User: What surface does this minibinder cover on its target, the lysozyme inhibitor LprI N-terminal domain-containing protein from Massilia?
Target: MTAFKYGFFLAVSLSCHAVQAAPMQEAAPQAPAAQLSAQDERLIRIQARKDIVDEFISVCGKMYPATRDEMQKPHDAWVQAQKQDLDKAAIVMLTHTSREDAKLATRLLGEEHQKLQGWARNDLGMLRDAPPKASDCLNLANKLDMLPSYPQP
Starting binder: SSREENMMKIKFLERMLRNVSEKIEKLIREGSPENIELIEKGREKKKVLRELIEETEDEIKKQDLED

Modelled complex:
């Protein structure tokens, strides 16, 4: 019993083989998963952080309806300050469609979630593993401008 | 645990799916012909995200049966 697999083979043009002197080897090959530029990865992280903050603000508004209006202005200002980068991030997210791209973006979202939780604990004094208080919601919203920036590569 | 990691992965994948869907809707409302290729790529990304969600759900089901 034989399974035929029609692979789509690519005639990849030759790679350059500038062989260097023996003591200067190329570093061990990195994993080929580095399909995103440093700039594209930066944009994905910016979008991921916005997504996490948006969910926190939404949860806060459901738990504490009286906080909604007070959180909205600083949240909107924080989003607007990043609008150019968020618009670019939307393009990156739409155009990088492979399974590996989706897995990488998922990993980056997890990393940003952990960073934001650490920031909230260490810089805002929020309790770990306890529901936020209404004051935590307002404090986080009003201190979004204190989050570290993502420098361009 | 592996099960908790998979449940968190589904949460993240669902958030990305929602985000892509919202961006597609915005592009459609803008109505520019330049957006057609982006919308189609976005739909392709949604399909990949749905497939990953299903695979992760199947993995959780398998873990639950092993318990």
């Amino acid at each position: 019993m034989t399974a035929f697999k029609y692979g789509f083979f690519l005639a990849v043009s030759l790679s350059c083989h500038a062989v260097q002197a023996a003591p200067m080897q190329e570093a061990a090959p990195q994993a080929p998963a580095a399909q995103l530029s440093a700039q594209d990865e930066r944009l994905i992280r910016i979008q991921a952080r916005k997504d996490i903050v948006d969910e926190f603000i939404s949860v806060c508004g459901k738990m504490y309806p009286a906080t909604r209006d007070e959180m909205q202005k600083p949240h909107d200002a924080w989003v607007q300050a990043q609008k150019q980068d968020l618009d670019k991030a939307a393009i990156v997210m739409l155009t990088h469609t492979s399974r590996e791209d989706a897995k990488l973006a998922t990993r980056l979202l997890g990393e940003e979630h952990q960073k934001l939780q650490g920031w909230a604990r260490n810089d805002l004094g929020m309790l770990r593993d306890a529901p936020p208080k209404a004051s935590d919601c307002l404090n986080l919203a009003n201190k979004l401008d204190m989050l570290p920036s993502y420098p361009q590569p | 645990s592996s099960r908790e990691e998979n449940m968190m992965k589904i949460k993240f994948l669902e958030r990305m799916l929602r985000n892509v869907s919202e961006k597609i809707e915005k592009l459609i409302r803008e109505g520019s012909p330049e957006n057609i290729e982006l919308i189609e790529k976005g739909r392709e990304k949604k399909k990949v995200l749905r497939e990953l969600i299903e695979e992760t759900e199947d993995e959780i089901k398998k873990q639950d049966l092993e318990d």

Reply: The binder's two helices cover a mostly helical face, including the target's D51, E55 and much of A90 to H113, with a short loop around T97. Every structure and binding outcome here comes from computation, not experiment.

User: Would L52I/E55K make a stronger or weaker binder?

Reply: Much weaker, by prediction, with no reliable pose. In the starting binder's second helix, L52 rests against target K103 and E55 forms a salt bridge with target R99. Lysine probably turns that attraction into repulsion, though isoleucine may also contribute.

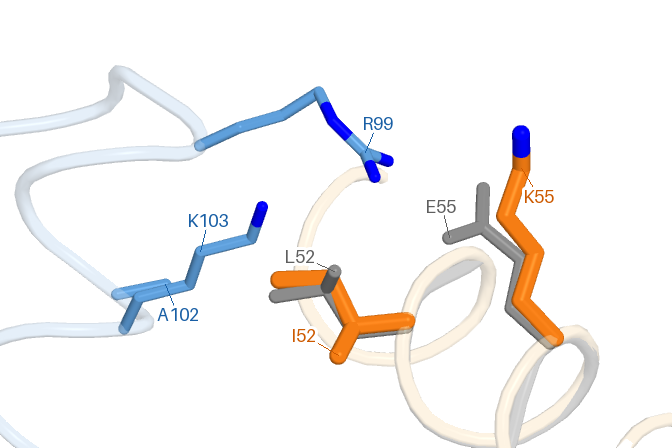
L52I/E55K near target R99, A102 and K103, with old side chains gray, new ones orange and target residues blue. In every panel, a dashed line is a polar contact in that particular model; the text counts only contacts that most of the models share.

User: Which direction does binding move with V48M/E55Q?

Reply: Sharply downward in the prediction, again without a trustworthy pose. Binder V48 and E55 both meet target R99. Neutral glutamine cannot form the salt bridge, and the longer methionine may crowd the arginine.

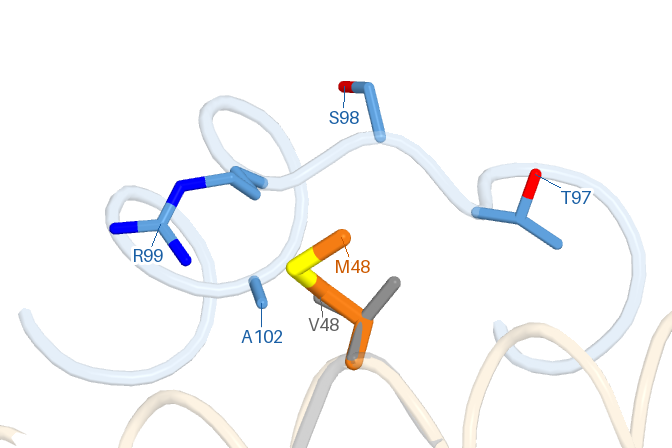
V48M beside target T97, S98, R99 and A102.

User: Is E44K/K45H a gain in affinity?

Reply: No, predicted affinity falls. Binder E44 hydrogen-bonds to target T97, which lysine only grazes. Binder K45 reaches the backbone of target M93 and H96, whereas the shorter histidine loses both hydrogen bonds and just leans on T97.

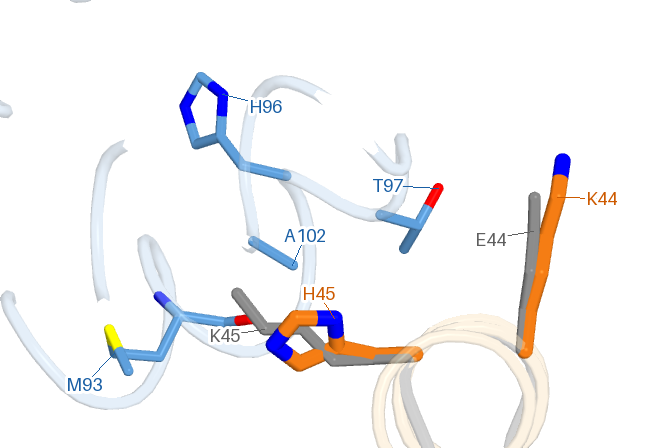
E44K/K45H with target M93, H96 and T97.

User: How does V20T/E44K affect the bound state?

Reply: Its predicted stability is about the same, so the starting design stays. Binder position 20, in the first helix, only brushes target L94 either way. K44 rests on target T97 without the hydrogen bond, suggesting that bond is dispensable and K45H was the likelier problem before.

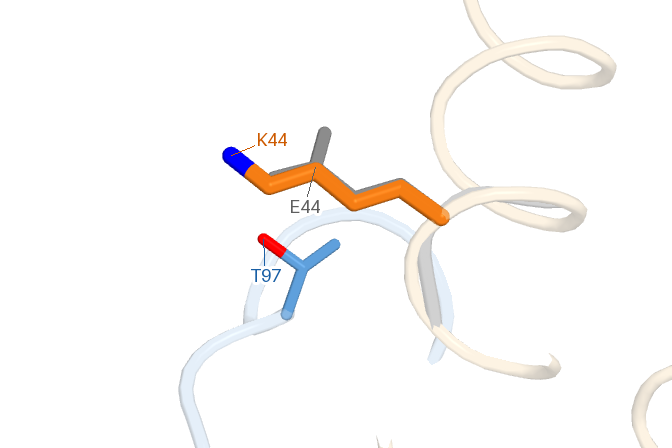
E44K beside target T97.

User: Does M16Y/K45V make it bind better?

Reply: Yes, predicted binding goes up, making this the best design so far. In the first helix, M16 lay against target A105 and T106, while tyrosine spans M93, A102 and A105. V45 gives up lysine's hydrogen bonds but packs against target L94 and T97. Binder V20 and L38 also settle onto L94, although R15 and K41 lose some contacts. Better burial of this nonpolar patch plausibly outweighs the losses.

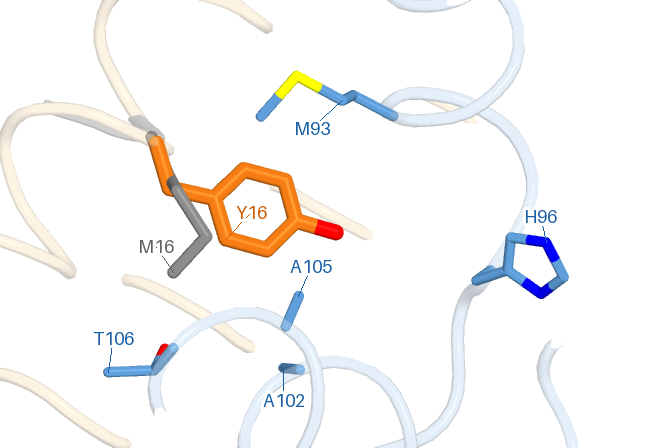
M16Y among target M93, A102, A105 and T106.

User: Stronger or weaker with K9N/Y16F/E44Q?

Reply: Weaker than the best design so far, as modelled. Binder position 9 remains marginal, and Q44 still sits on target T97. F16 keeps target M93 and A105 but loses A102, and binder N19 leaves target Q47. The missing hydroxyl may matter, but it is not tested alone.

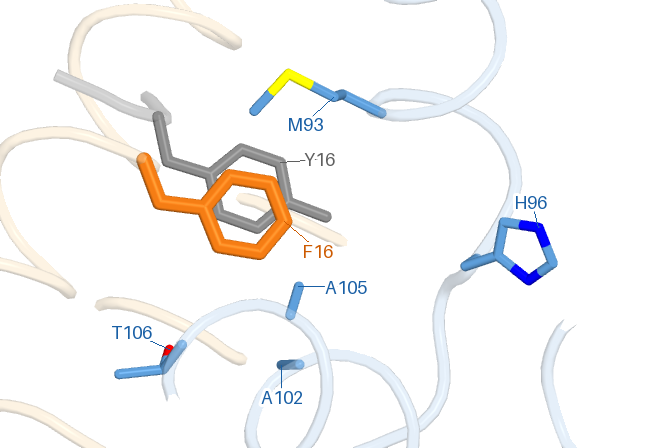
Y16F near target M93, A102 and A105.

User: Which way does binding go with R15K/E44D?

Reply: Downward, in the prediction. Binder R15, in the first helix, forms a salt bridge with the target's E55, while lysine keeps only the contact with target D51. D44 still meets target T97, so arginine's longer reach seems the likelier loss.

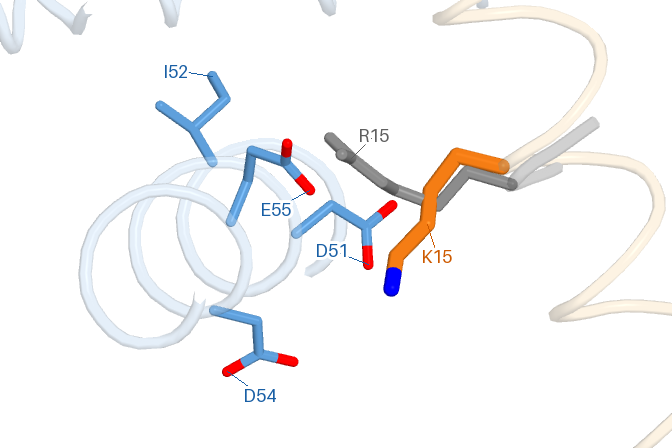
R15K with target D51, I52 and E55.

User: Does F12Y/N19F gain affinity?

Reply: Yes, computed affinity improves, and both substitutions carry forward. In the first helix, Y12 stays on target L109, G110 and H113, leaves T106 and adds a hydrogen bond to H113. F19 trades asparagine's hydrogen bond with target D51 for packing on A90, alongside Q47 and M93, a surface that should suit an aromatic ring. Binder Y16 and G42 also gain hydrogen bonds to the backbone of target M93 and L94, respectively.

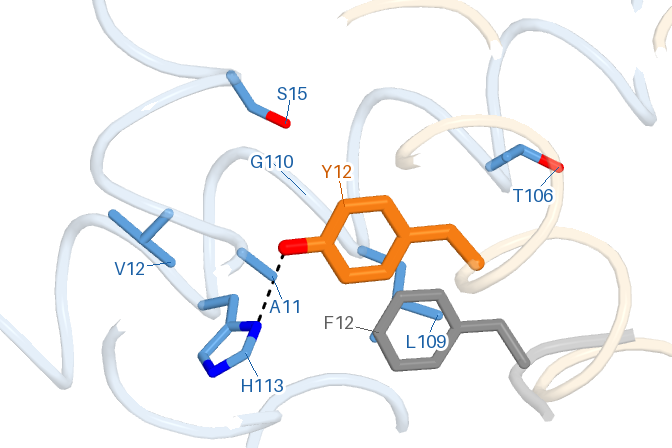
F12Y against target T106, L109, G110 and H113.

User: What does E5M/V20E/V45Y do to the bound state?

Reply: It is predicted to be greatly destabilised, with no dependable pose. Binder E5 has no lasting target contact, but V20 and V45 both pack against target L94. A charge beside that leucine, or a bulky ring in valine's place, could each disrupt the fit.

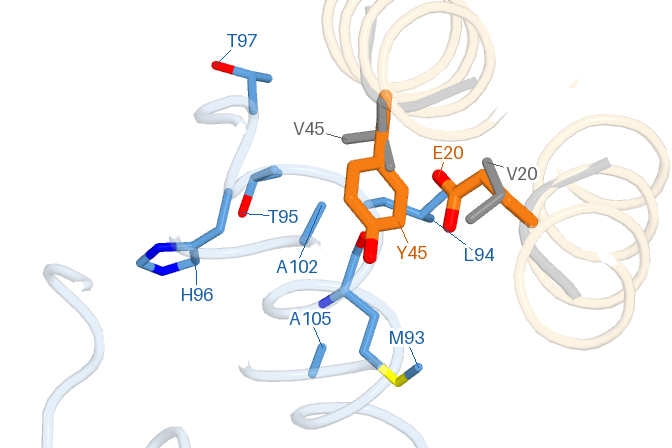
V20E/V45Y around target M93, L94 and T97.

User: Does E5F/V20M/G42V help it bind?

Reply: No, predicted binding is far worse, and the pose is uncertain. Binder G42, in the second helix, lies close enough to target L94 for a backbone hydrogen bond. Branched valine there, or a longer side chain at 20, may push the proteins apart.

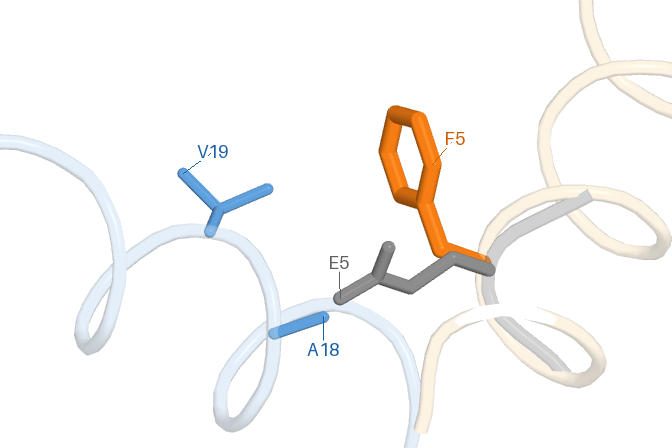
E5F near target A18 and V19.

User: Would you call Y12F/Y16M stronger or weaker?

Reply: Much weaker, by prediction. Restoring these starting residues removes the hydrogen bonds to target H113 and the M93 backbone. M16 also abandons packing on M93 for T106, and binder V20 loses target L94. The loosening around M93 and L94 may explain much of the drop.

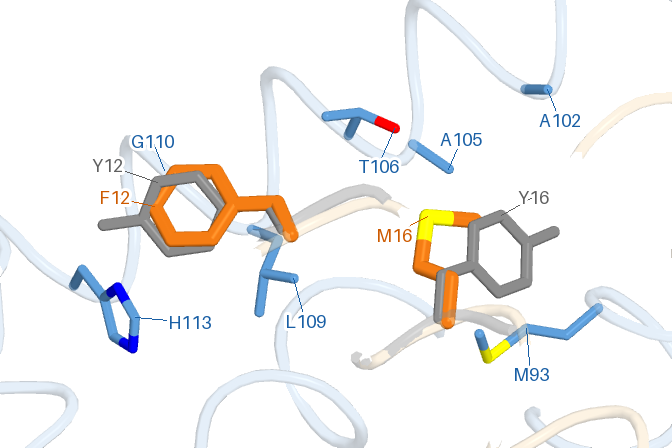
Y12F/Y16M with target M93, A105, T106 and H113.

User: Where does binding move with E5L/E55D?

Reply: It stays roughly flat in the prediction, so neither is kept. Binder position 5 still has no stable contact, and aspartate preserves the salt bridge to target R99. Given the lysine and glutamine variants, charge appears to matter more than length at binder position 55.

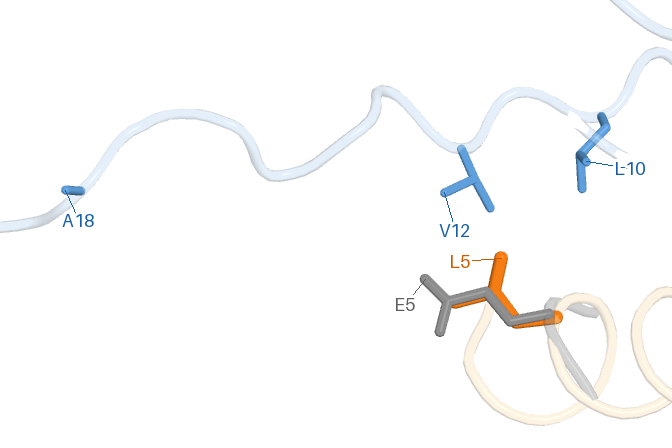
E5L near target L10, V12 and A18.

User: Is E4P/Y12H/G42A an affinity gain?

Reply: Yes, modelled affinity rises, giving a new best design so far. A42 keeps the backbone hydrogen bond and adds packing on target L94, so a methyl group apparently fits. H12 still covers target L109, G110 and H113 without tyrosine's hydrogen bond, which therefore looks optional. P4 drops a contact with target L14. Binder R15 gains target I52, and R18 forms a salt bridge with the target's E55. No single substitution can take the credit.

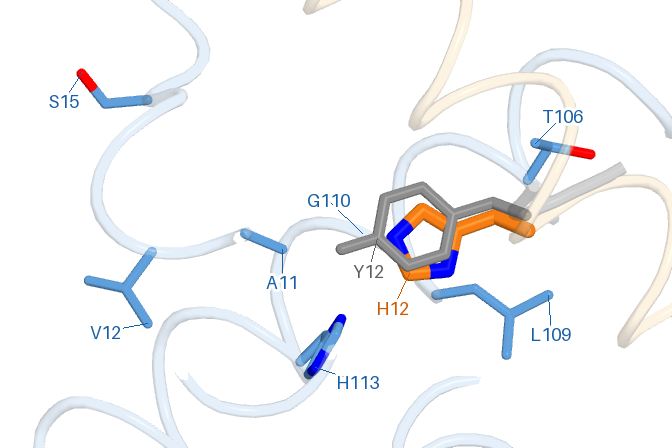
Y12H against target L109, G110 and H113.

User: How does the bound state respond to E5D/L49M?

Reply: It is predicted to be destabilised. Binder D5 merely skims target A18, and M49 in the second helix adds a faint touch of target T106 to leucine's equally faint one with A102. These contacts don't explain the decline.

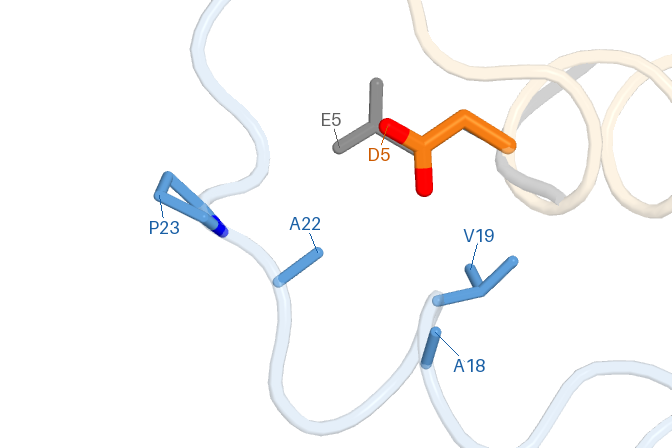
E5D near target A18, V19, A22 and P23.

User: Does it bind better with Y16F/K41R?

Reply: No, it is expected to bind worse. F16 keeps its packing but cannot hydrogen-bond to the backbone of target M93. R41, in the second helix, rests on target T95 as lysine did, while binder L38 loses target I91. Both Y16F variants decline, which suggests the hydroxyl is useful.

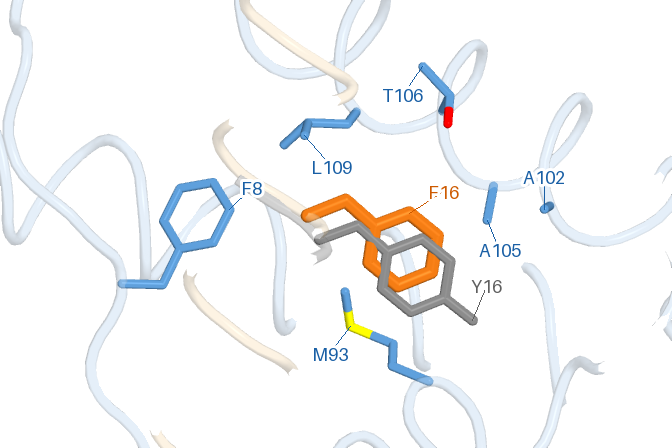
Y16F beside target M93, A102 and A105.

User: Does K41R/E44D/L52D give a stronger or weaker binder?

Reply: A much weaker one, by prediction, despite new polar contacts. R41 hydrogen-bonds to the backbone of target T95, and D52 pairs with target R99 while still touching K103. However, D44 leaves target T97, and binder R18 loses its salt bridge. Aspartate may be a poor replacement for leucine against the nonpolar stem of K103, and it favors helices less.

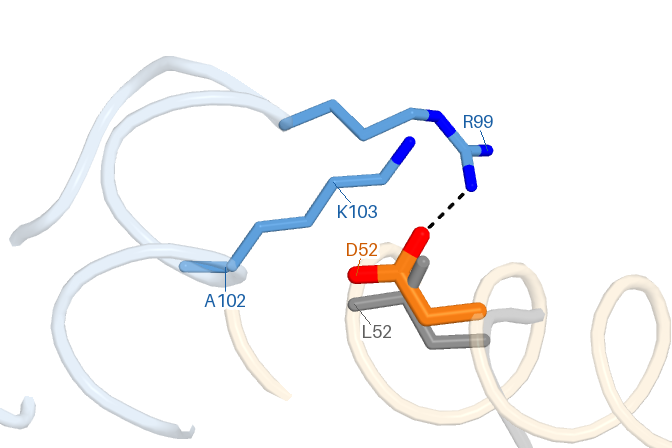
L52D with target R99, A102 and K103.

User: Which design comes out best overall?

Reply: The one carrying E4P/F12H/M16Y/N19F/G42A/K45V relative to the start. It is predicted to bind far better, with a confidently modelled interface.
Final binder: SSRPENMMKIKHLERYLRFVSEKIEKLIREGSPENIELIEKAREVKKVLRELIEETEDEIKKQDLED

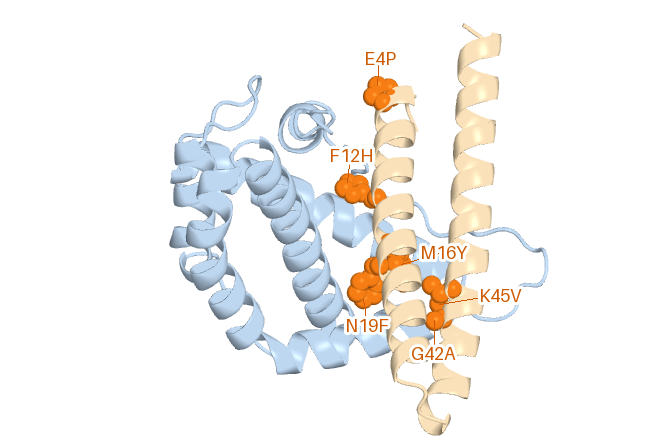
The final complex, with the target pale blue, the binder pale orange and side chains that differ from the start as orange spheres.

User: What does this target want from a binder?

Reply: The predictions favor close nonpolar packing around target M93 and L94. On the binder, that means tyrosine at 16 with its hydroxyl reaching the M93 backbone, phenylalanine at 19, and compact residues around L94: V20, A42 and V45, supported by L38. A ring at 12 covers target L109 to H113.

At the edges, they favor arginines at binder 15 and 18 facing the target's E55, an acid at binder 55 facing R99, and V48 and L52 against R99 and K103.

They disfavor bulk or charge crowding target L94, replacing binder Y16, and losing the acid at 55 or the leucine at 52. Because substitutions always come in groups, each preference is an inference.